# Editing a minibinder against a Streptomyces DUF4265 protein

This site asks a binder to cover greasy side chains without stranding the polar groups among them. Phenylalanines, valines and leucines lie beside exposed backbone that needs hydrogen-bond partners, and beside acidic residues and arginines that are costly to strip of water. The target was a DUF4265 domain-containing protein from Streptomyces, and the binder a 74-residue miniprotein. All structures and binding effects described here were predicted by computation, not measured.

Target sequence: MESQQGATADEVVAVTPVDDGHYLVRLSPGFCRGIAAGDVIAYDERNKSARVVERGGNIAVQVFHARVPADVIESFKGNAATIGGRVDGELESLVVLTFPVRVGFPSIESLLATLPEDGVEWEYGNVFDEQGEPLTWWKDIA

Starting binder: MRRFRRDAYRLVVVDPEQAAGIVRYVVSRFRDPDIIVGALRNLANMPVYRDAALALARELGVEIEPNPYAPLLQ

Backbone model:
């Protein structure tokens, strides 16, 4: 652990190249902030830095859970699909969902409210910055 | 024309400073102790987040995976 730069600190994000240095994000990541499936990012391999250059019009939702029965989680995933969402990733205690922005925040939040109040906490992956301020990209699309 | 799986790349988008910020942000938004432990454990299983997750767990007094060789691939 002697690397001053944390040489092993990179998240793997599923992408498809679309231009030199530009990549289409295929799946909303589980932990990266500010991006979602459908976004085009500019990625500098030398500096390991990324920025969104074009929003794909999707909202990422990260649902963390504990003590929730598996059948409740499976039913929730099915219900997400009925309103136009999809599951982009799943880990123990984490489900990553992607919704087209036109589904709307109220519909997404109504769906999330069907999960048990105890043992579920969720947040948007690409709606707020690190300071908790809205990113506002959806206002230009809607 | 849709590209097949061999044209999909896994790509590095987070440097160490972003990883520490992401870990702290994720954990600071949660209140349920079991969710906090689960999130820290999941983050510690990913090499990109491991050091930051272990450091934050130590700061919070939370016991998580003592083995840094996360099960994802080792």
């Amino acid at each position: 652990m002697e690397s001053q730069q944390g040489a092993t600190a990179d998240e793997v994000v599923a992408v498809t190249p679309v231009d030199d240095g530009h990549y289409l994000v295929r799946l909303s990541p589980g932990f990266c902030r500010g991006i979602a499936a459908g976004d085009v990012i500019a990625y500098d391999e030398r500096n390991k830095s990324a920025r969104v250059v074009e929003r794909g019009g999707n909202i990422a939702v990260q649902v963390f859970h504990a003590r929730v029965p598996a059948d409740v989680i499976e039913s929730f995933k099915g219900n997400a699909a009925t309103i136009g969402g999809r599951v982009d990733g799943e880990l123990e205690s984490l489900v990553v969902l992607t919704f087209p922005v036109r589904v709307g925040f109220p519909s997404i939040e109504s769906l999330l409210a069907t999960l048990p109040e105890d043992g579920v906490e969720w947040e948007y992956g690409n709606v707020f910055d690190e300071q908790g301020e809205p990113l506002t990209w959806w206002k230009d699309i809607a | 024309m849709r590209r097949f799986r061999r044209d999909a790349y896994r790509l590095v988008v987070v440097d160490p400073e972003q990883a520490a910020g992401i870990v702290r942000y994720v954990v600071s938004r949660f209140r349920d102790p079991d969710i906090i432990v689960g999130a820290l454990r999941n983050l510690a299983n990913m090499p990109v987040y491991r050091d930051a997750a272990l450091a934050l767990a130590r700061e919070l007094g939370v016991e998580i995976e003592p083995n840094p060789y996360a099960p994802l691939l080792q």

In the starting model, a short binder strand paired with the target's Val13 and Val15, while two helices and their connecting loop covered the target's Phe31 and Phe64. Each trial edited the parent, meaning the best design so far, and was compared with it.

## Trial 1: Arg31Gly

Arg31Gly was expected to hurt binding. In the parent, this binder loop residue had made a backbone hydrogen bond to the target's Glu121, but the variant could not be placed on the target with confidence. Glycine can make the same bond, so its extra flexibility may instead have unsettled the loop.

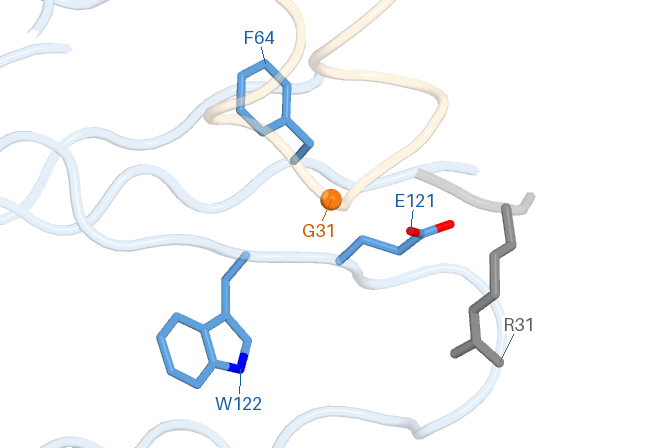
Arg31Gly laid onto the parent's pose near target Phe64, Glu121 and Trp122, with the old side chain gray, the new residue orange and the target's residues blue. Only one of the repeated predictions is pictured each time, with dashes for its possible hydrogen bonds; the text follows the consensus of the predictions, so the two can differ.

## Trial 2: Ala19Ile/Phe30Tyr

The pair Ala19Ile/Phe30Tyr was expected to hurt. Binder Ala19, in the first helix, had no lasting contact with the target, whereas Phe30, in the following loop, lay against target Phe64 and Glu121. No reliable complex emerged, and this trial alone could not separate the edits.

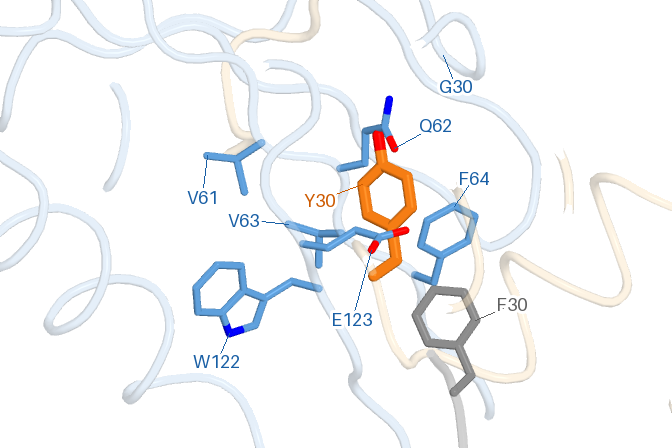
Phe30Tyr laid onto the parent's pose, with target Gln62, Phe64, Trp122 and Glu123.

## Trial 3: Phe30Tyr

On its own, Phe30Tyr was also expected to hurt. The binding mode again became uncertain, so Ala19Ile was not needed for a setback. Tyrosine adds only a hydroxyl, which may have lacked room or a hydrogen-bond partner where the ring met target Phe64 and Glu121.

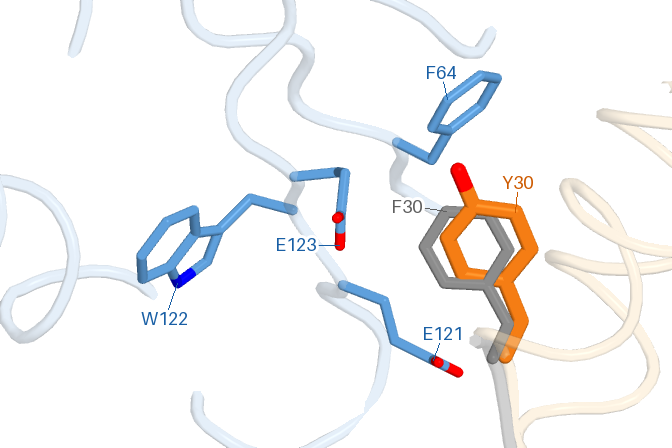
Phe30Tyr with target Phe64, Glu121, Trp122 and Glu123.

## Trial 4: Leu11Met/Tyr49Leu

Leu11Met/Tyr49Leu was expected to hurt as well. Binder Leu11 had paired its backbone with target Val13 and rested its side chain on Val15, Tyr23 and Tyr43. Binder Tyr49, in the third helix, had hydrogen-bonded to target Glu11. The variant's placement was uncertain, and either methionine's looser shape or the loss of the tyrosine hydroxyl could have been responsible.

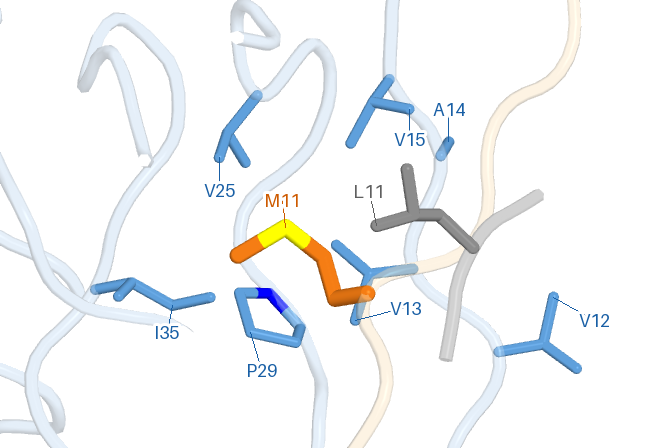
Leu11Met laid onto the parent's pose beside target Val12, Val13, Ala14 and Val15.

## Trial 5: Asn42Asp

Asn42Asp was expected to help greatly, and the variant became the parent. In the binder's second helix, Asn42 had touched target Phe31 and hydrogen-bonded to Ser93. Aspartate kept a bond to Ser93, added one to that residue's backbone and lay against Leu91. Binder Gly38 also bonded to Ser93 through its backbone, and binder Ile35 reached target Ala66. A carboxylate is a strong acceptor for backbone NH and hydroxyl groups, which probably suited this target loop.

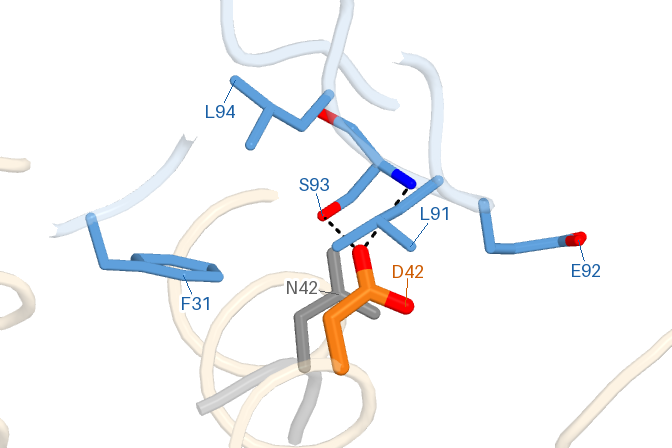
Asn42Asp with target Phe31, Leu91, Glu92 and Ser93.

## Trial 6: Val12Trp/Ile35Tyr

Val12Trp/Ile35Tyr was expected to hurt badly. Binder Val12, just past the strand, had only grazed target Thr8 to Asp10 and Tyr43. Binder Ile35, in the second helix, had nestled among target Phe64 to Ala66 and Gly119 to Glu121. The variant had no dependable placement. Crowding at the enclosed position 35 was plausible, though the tryptophan may have contributed.

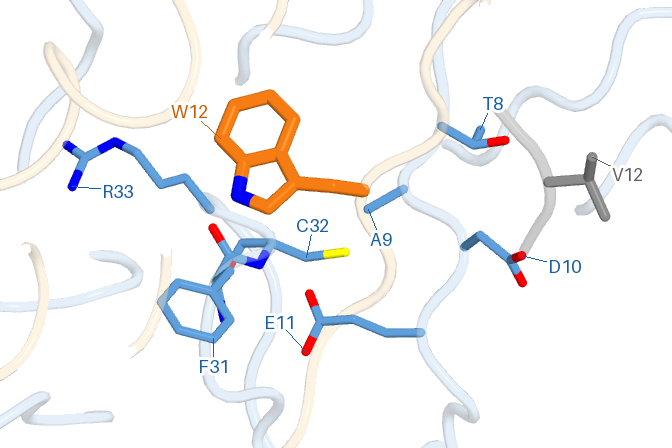
Val12Trp laid onto the parent's pose near target Thr8, Ala9, Asp10 and Glu11.

## Trial 7: Arg2His/Leu43Asn

With Arg2His/Leu43Asn, binding was expected to be hurt severely. Arg2, near the binder's N-terminus, had no persistent target contact, but Leu43 in the second helix had covered target Phe31. No trustworthy complex was obtained. Putting a small polar amide against that aromatic ring seemed the likelier cause, although it was not tested alone.

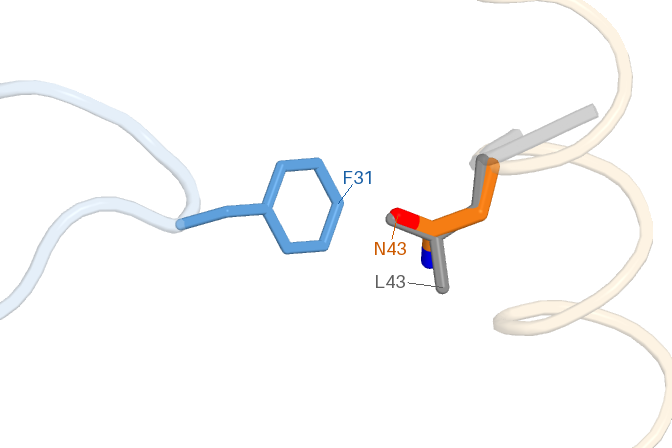
Leu43Asn beside target Phe31.

## Trial 8: Met46Gln

Met46Gln was expected to help and was carried forward. Binder Met46, in the loop after the second helix, had leaned on target Phe31, while glutamine merely brushed Phe31 and Leu91. The new contacts appeared at the binder's tail: Leu73 met target Glu90, and Gln74 touched Leu27 and hydrogen-bonded to the backbone of Ala14. The benefit may therefore have been indirect, since the local contacts did not explain it.

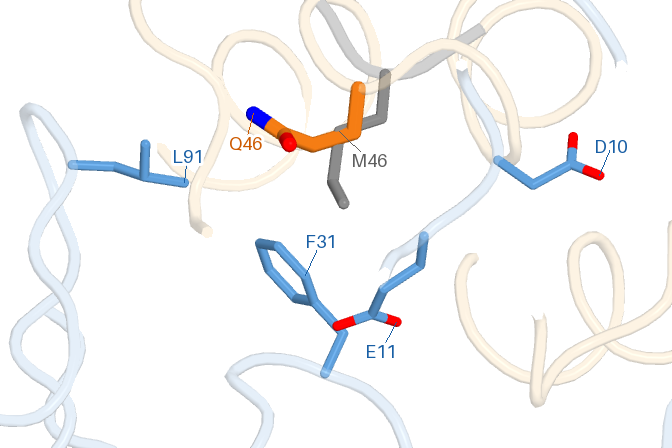
Met46Gln with target Asp10, Glu11, Phe31 and Leu91.

## Trial 9: Ala8Pro/Asp42Asn

Ala8Pro/Asp42Asn was expected to hurt. Binder Ala8, just before the strand, had skimmed target Val15, and proline made no regular contact. The restored Asn42 still touched target Leu91 and bonded to Ser93, but the bond to the Ser93 backbone vanished, as did the one from binder Gly38. This agreed with trial 5 and suggested that aspartate's bonding outweighed any repulsion from nearby target Glu92, though the proline may have shared the blame.

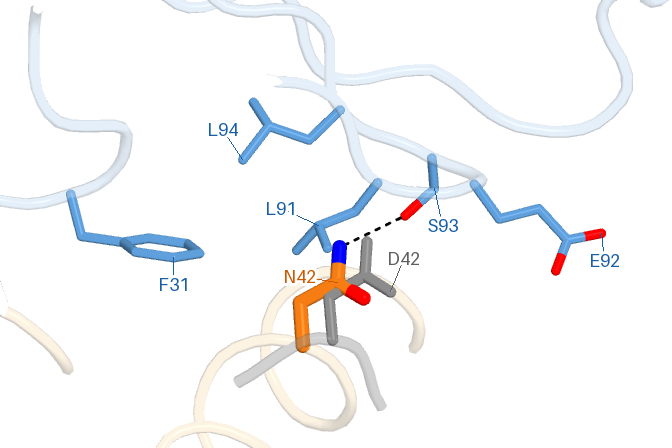
Asp42Asn with target Phe31, Leu91, Glu92 and Ser93.

## Trial 10: Val48Leu/Gln74Asn

Val48Leu/Gln74Asn was expected to make little difference, so the parent stayed. In the binder's third helix, position 48 traded contact with target Asp10 and Glu11 for Val12. At the C-terminus, the shorter asparagine still touched target Leu27 but lost glutamine's hydrogen bonds to the backbone of Ala14 and Ser28. Either those bonds mattered little or the edits offset each other.

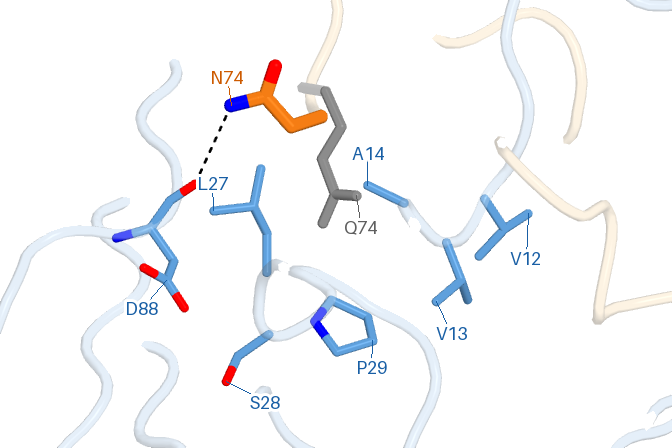
Gln74Asn with target Ala14, Leu27, Ser28 and Pro29.

## Trial 11: Asp42Trp

Asp42Trp was expected to hurt a great deal. Binder Asp42 had fitted against target Leu91 while bonding to Ser93 and its backbone, and with tryptophan the model settled on no convincing arrangement. An indole cannot accept those bonds as a carboxylate does, and it was probably too bulky for the space.

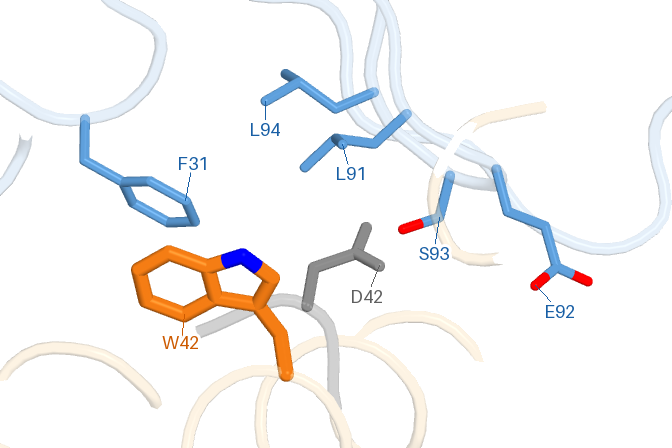
Asp42Trp with target Phe31, Leu91, Glu92 and Ser93.

## Trial 12: Arg31Asp

Arg31Asp was expected neither to help nor to hurt, and was not kept. The backbone hydrogen bond to target Glu121 survived, although like charges now sat close together, and binder Val12 lost its packing against target Asp10. Read with trial 1, this suggested that position 31 depended on backbone shape more than on charge.

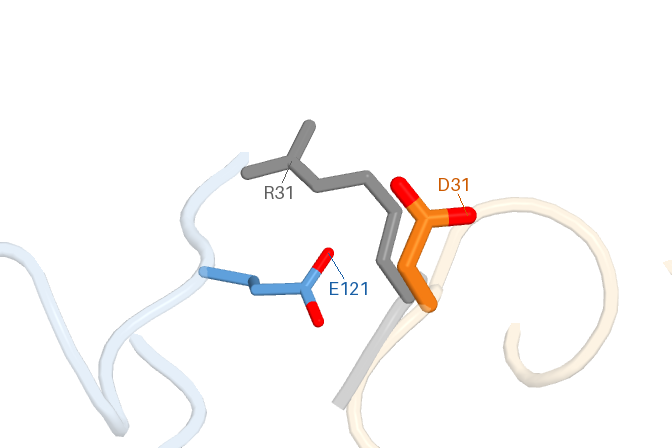
Arg31Asp beside target Glu121.

## Trial 13: Asp15Gln/Ile35Leu/Leu43Tyr

Together, Asp15Gln/Ile35Leu/Leu43Tyr were expected to hurt substantially. Binder loop residue 15 went from resting on target Lys48 to grazing Asn47 to Ser49, while Leu35 and Tyr43 kept their predecessors' partners. Elsewhere, binder Gln46 gained contact with target Phe31, and Tyr49 bonded to the backbone of target Cys32. However, binder Ile22 left target Phe31, and binder Arg31 and Asp32 lost their backbone bonds to target Glu121. The reshaped side chains may have shifted the helices and pulled that loop away, but no single edit could be blamed.

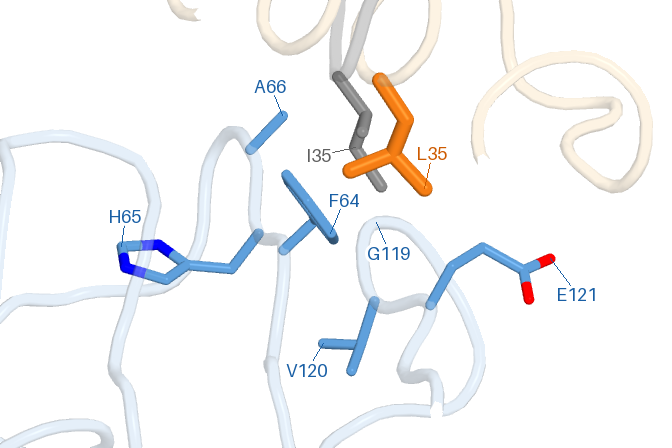
Ile35Leu among target Phe64, His65, Ala66, Gly119, Val120 and Glu121.

## Trial 14: Val12Asn/Asp15Thr

Val12Asn/Asp15Thr was expected to help, giving a new parent. Binder Asn12 kept valine's packing on target Asp10 and its backbone bond to Tyr43, lost contact with Lys48, and added a hydrogen bond to Asp10. Binder Thr15 lay against target Lys48 as aspartate had. An amide may have suited this polar edge better than valine, though the threonine's share was unknown.

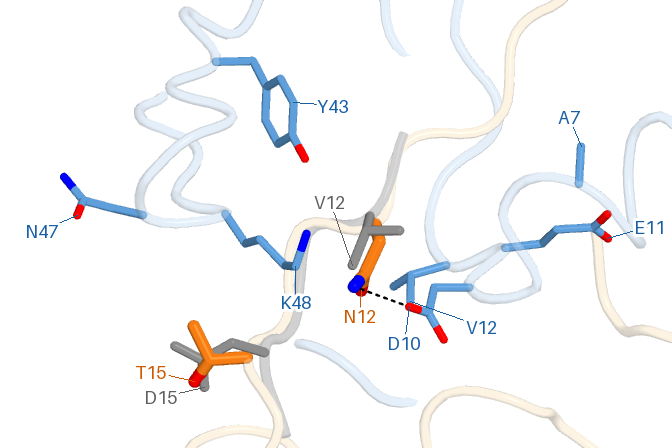
Val12Asn/Asp15Thr with target Asp10, Glu11, Tyr43 and Lys48.

## Trial 15: Ala8Glu/Ile35Val/Leu43Met

Ala8Glu/Ile35Val/Leu43Met was expected to help, and all three edits were retained. Binder Glu8 only skimmed target Val15, like alanine, and Met43 still covered target Phe31. The smaller Val35 kept target Phe64, His65, Gly119 and Glu121 but no longer reached Ala66 or Val120. Binder Asp42 now packed against target Ser93 and held its bond to that backbone, while its other bond to Ser93 and the one from binder Gly38 disappeared. Binder Leu73 also left target Gly30. These contacts did not explain the gain, although eased crowding was a possibility.

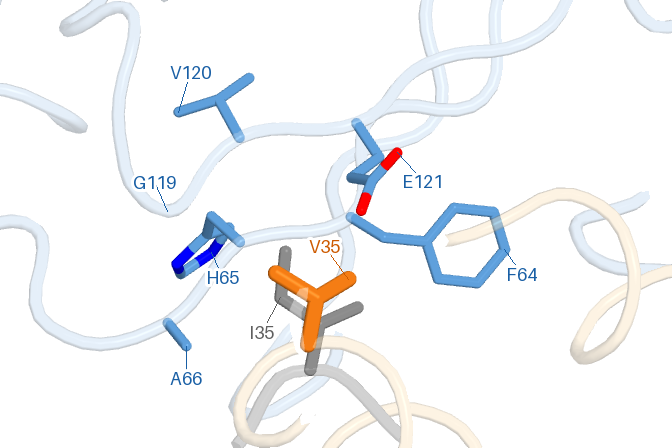
Ile35Val among target Phe64, His65, Ala66, Gly119, Val120 and Glu121.

## Trial 16: Asp7Asn/Ile22Met/Leu73Tyr

Asp7Asn/Ile22Met/Leu73Tyr was expected to leave binding about the same and was not adopted. Binder position 7 remained marginal near target Thr16, and Met22 in the first helix kept target Cys32 but lost Phe31. In the tail, Tyr73 gave up target Phe31 and Glu90, reached Pro29, Gly30 and Val96, and bonded to the Ser28 backbone. Binder Tyr25 and Phe30 gained contact with target Glu123, while binder Gln74 lost its bond to target Ala14. Gains and losses may have cancelled.

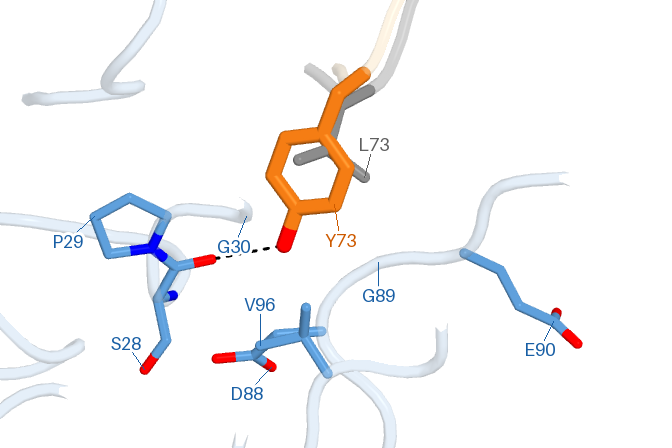
Leu73Tyr with target Ser28, Pro29, Gly30, Gly89, Glu90 and Val96.

## The best design

The best design came from trial 15 and carried Ala8Glu/Val12Asn/Asp15Thr/Ile35Val/Asn42Asp/Leu43Met/Met46Gln. It was predicted to bind far better than the start, with a confidently modelled interface.

Final binder: MRRFRRDEYRLNVVTPEQAAGIVRYVVSRFRDPDVIVGALRDMANQPVYRDAALALARELGVEIEPNPYAPLLQ

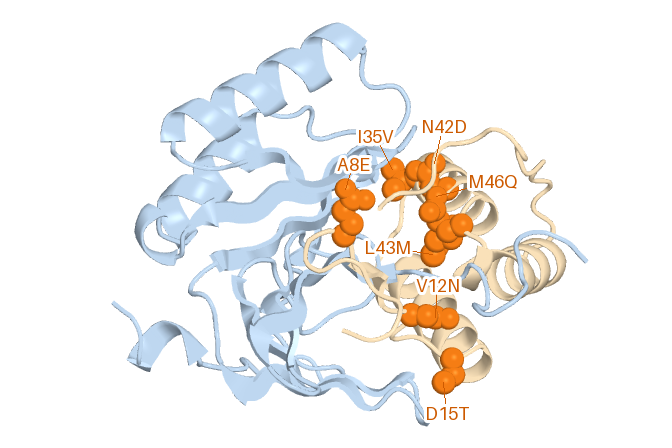
The whole final complex, with the target pale blue, the binder pale orange and side chains that differ from the start shown as orange spheres.

## What this target wants

The predictions favored a small acceptor facing the target's Ser93 loop. Aspartate at binder position 42 was the clearest single gain, ahead of asparagine and far ahead of tryptophan. Glutamine was preferred to methionine at 46.

Around target Phe64, they favored phenylalanine at binder position 30 and a compact, beta-branched residue at 35. Against target Phe31, they favored leucine or methionine at 43. The preferences at 35 and 43 came only from combined edits, as did that for a small polar residue at 12 near target Asp10.

The final model also kept binder Tyr9 and Leu11 paired with the target strand from Val12 to Val15, and the backbone of binder residues 31 and 32 bonded to target Glu121. Salt bridges joined binder Arg29 to target Glu123, and binder Asp32 and Asp34 to target Arg67, though these were never tested by editing.

The predictions argued against glycine at binder position 31, tyrosine at 30 and tryptophan at 42. More tentatively, they disfavored aromatic bulk at 12, 35 or 43, leucine at 35 and a small polar side chain at 43.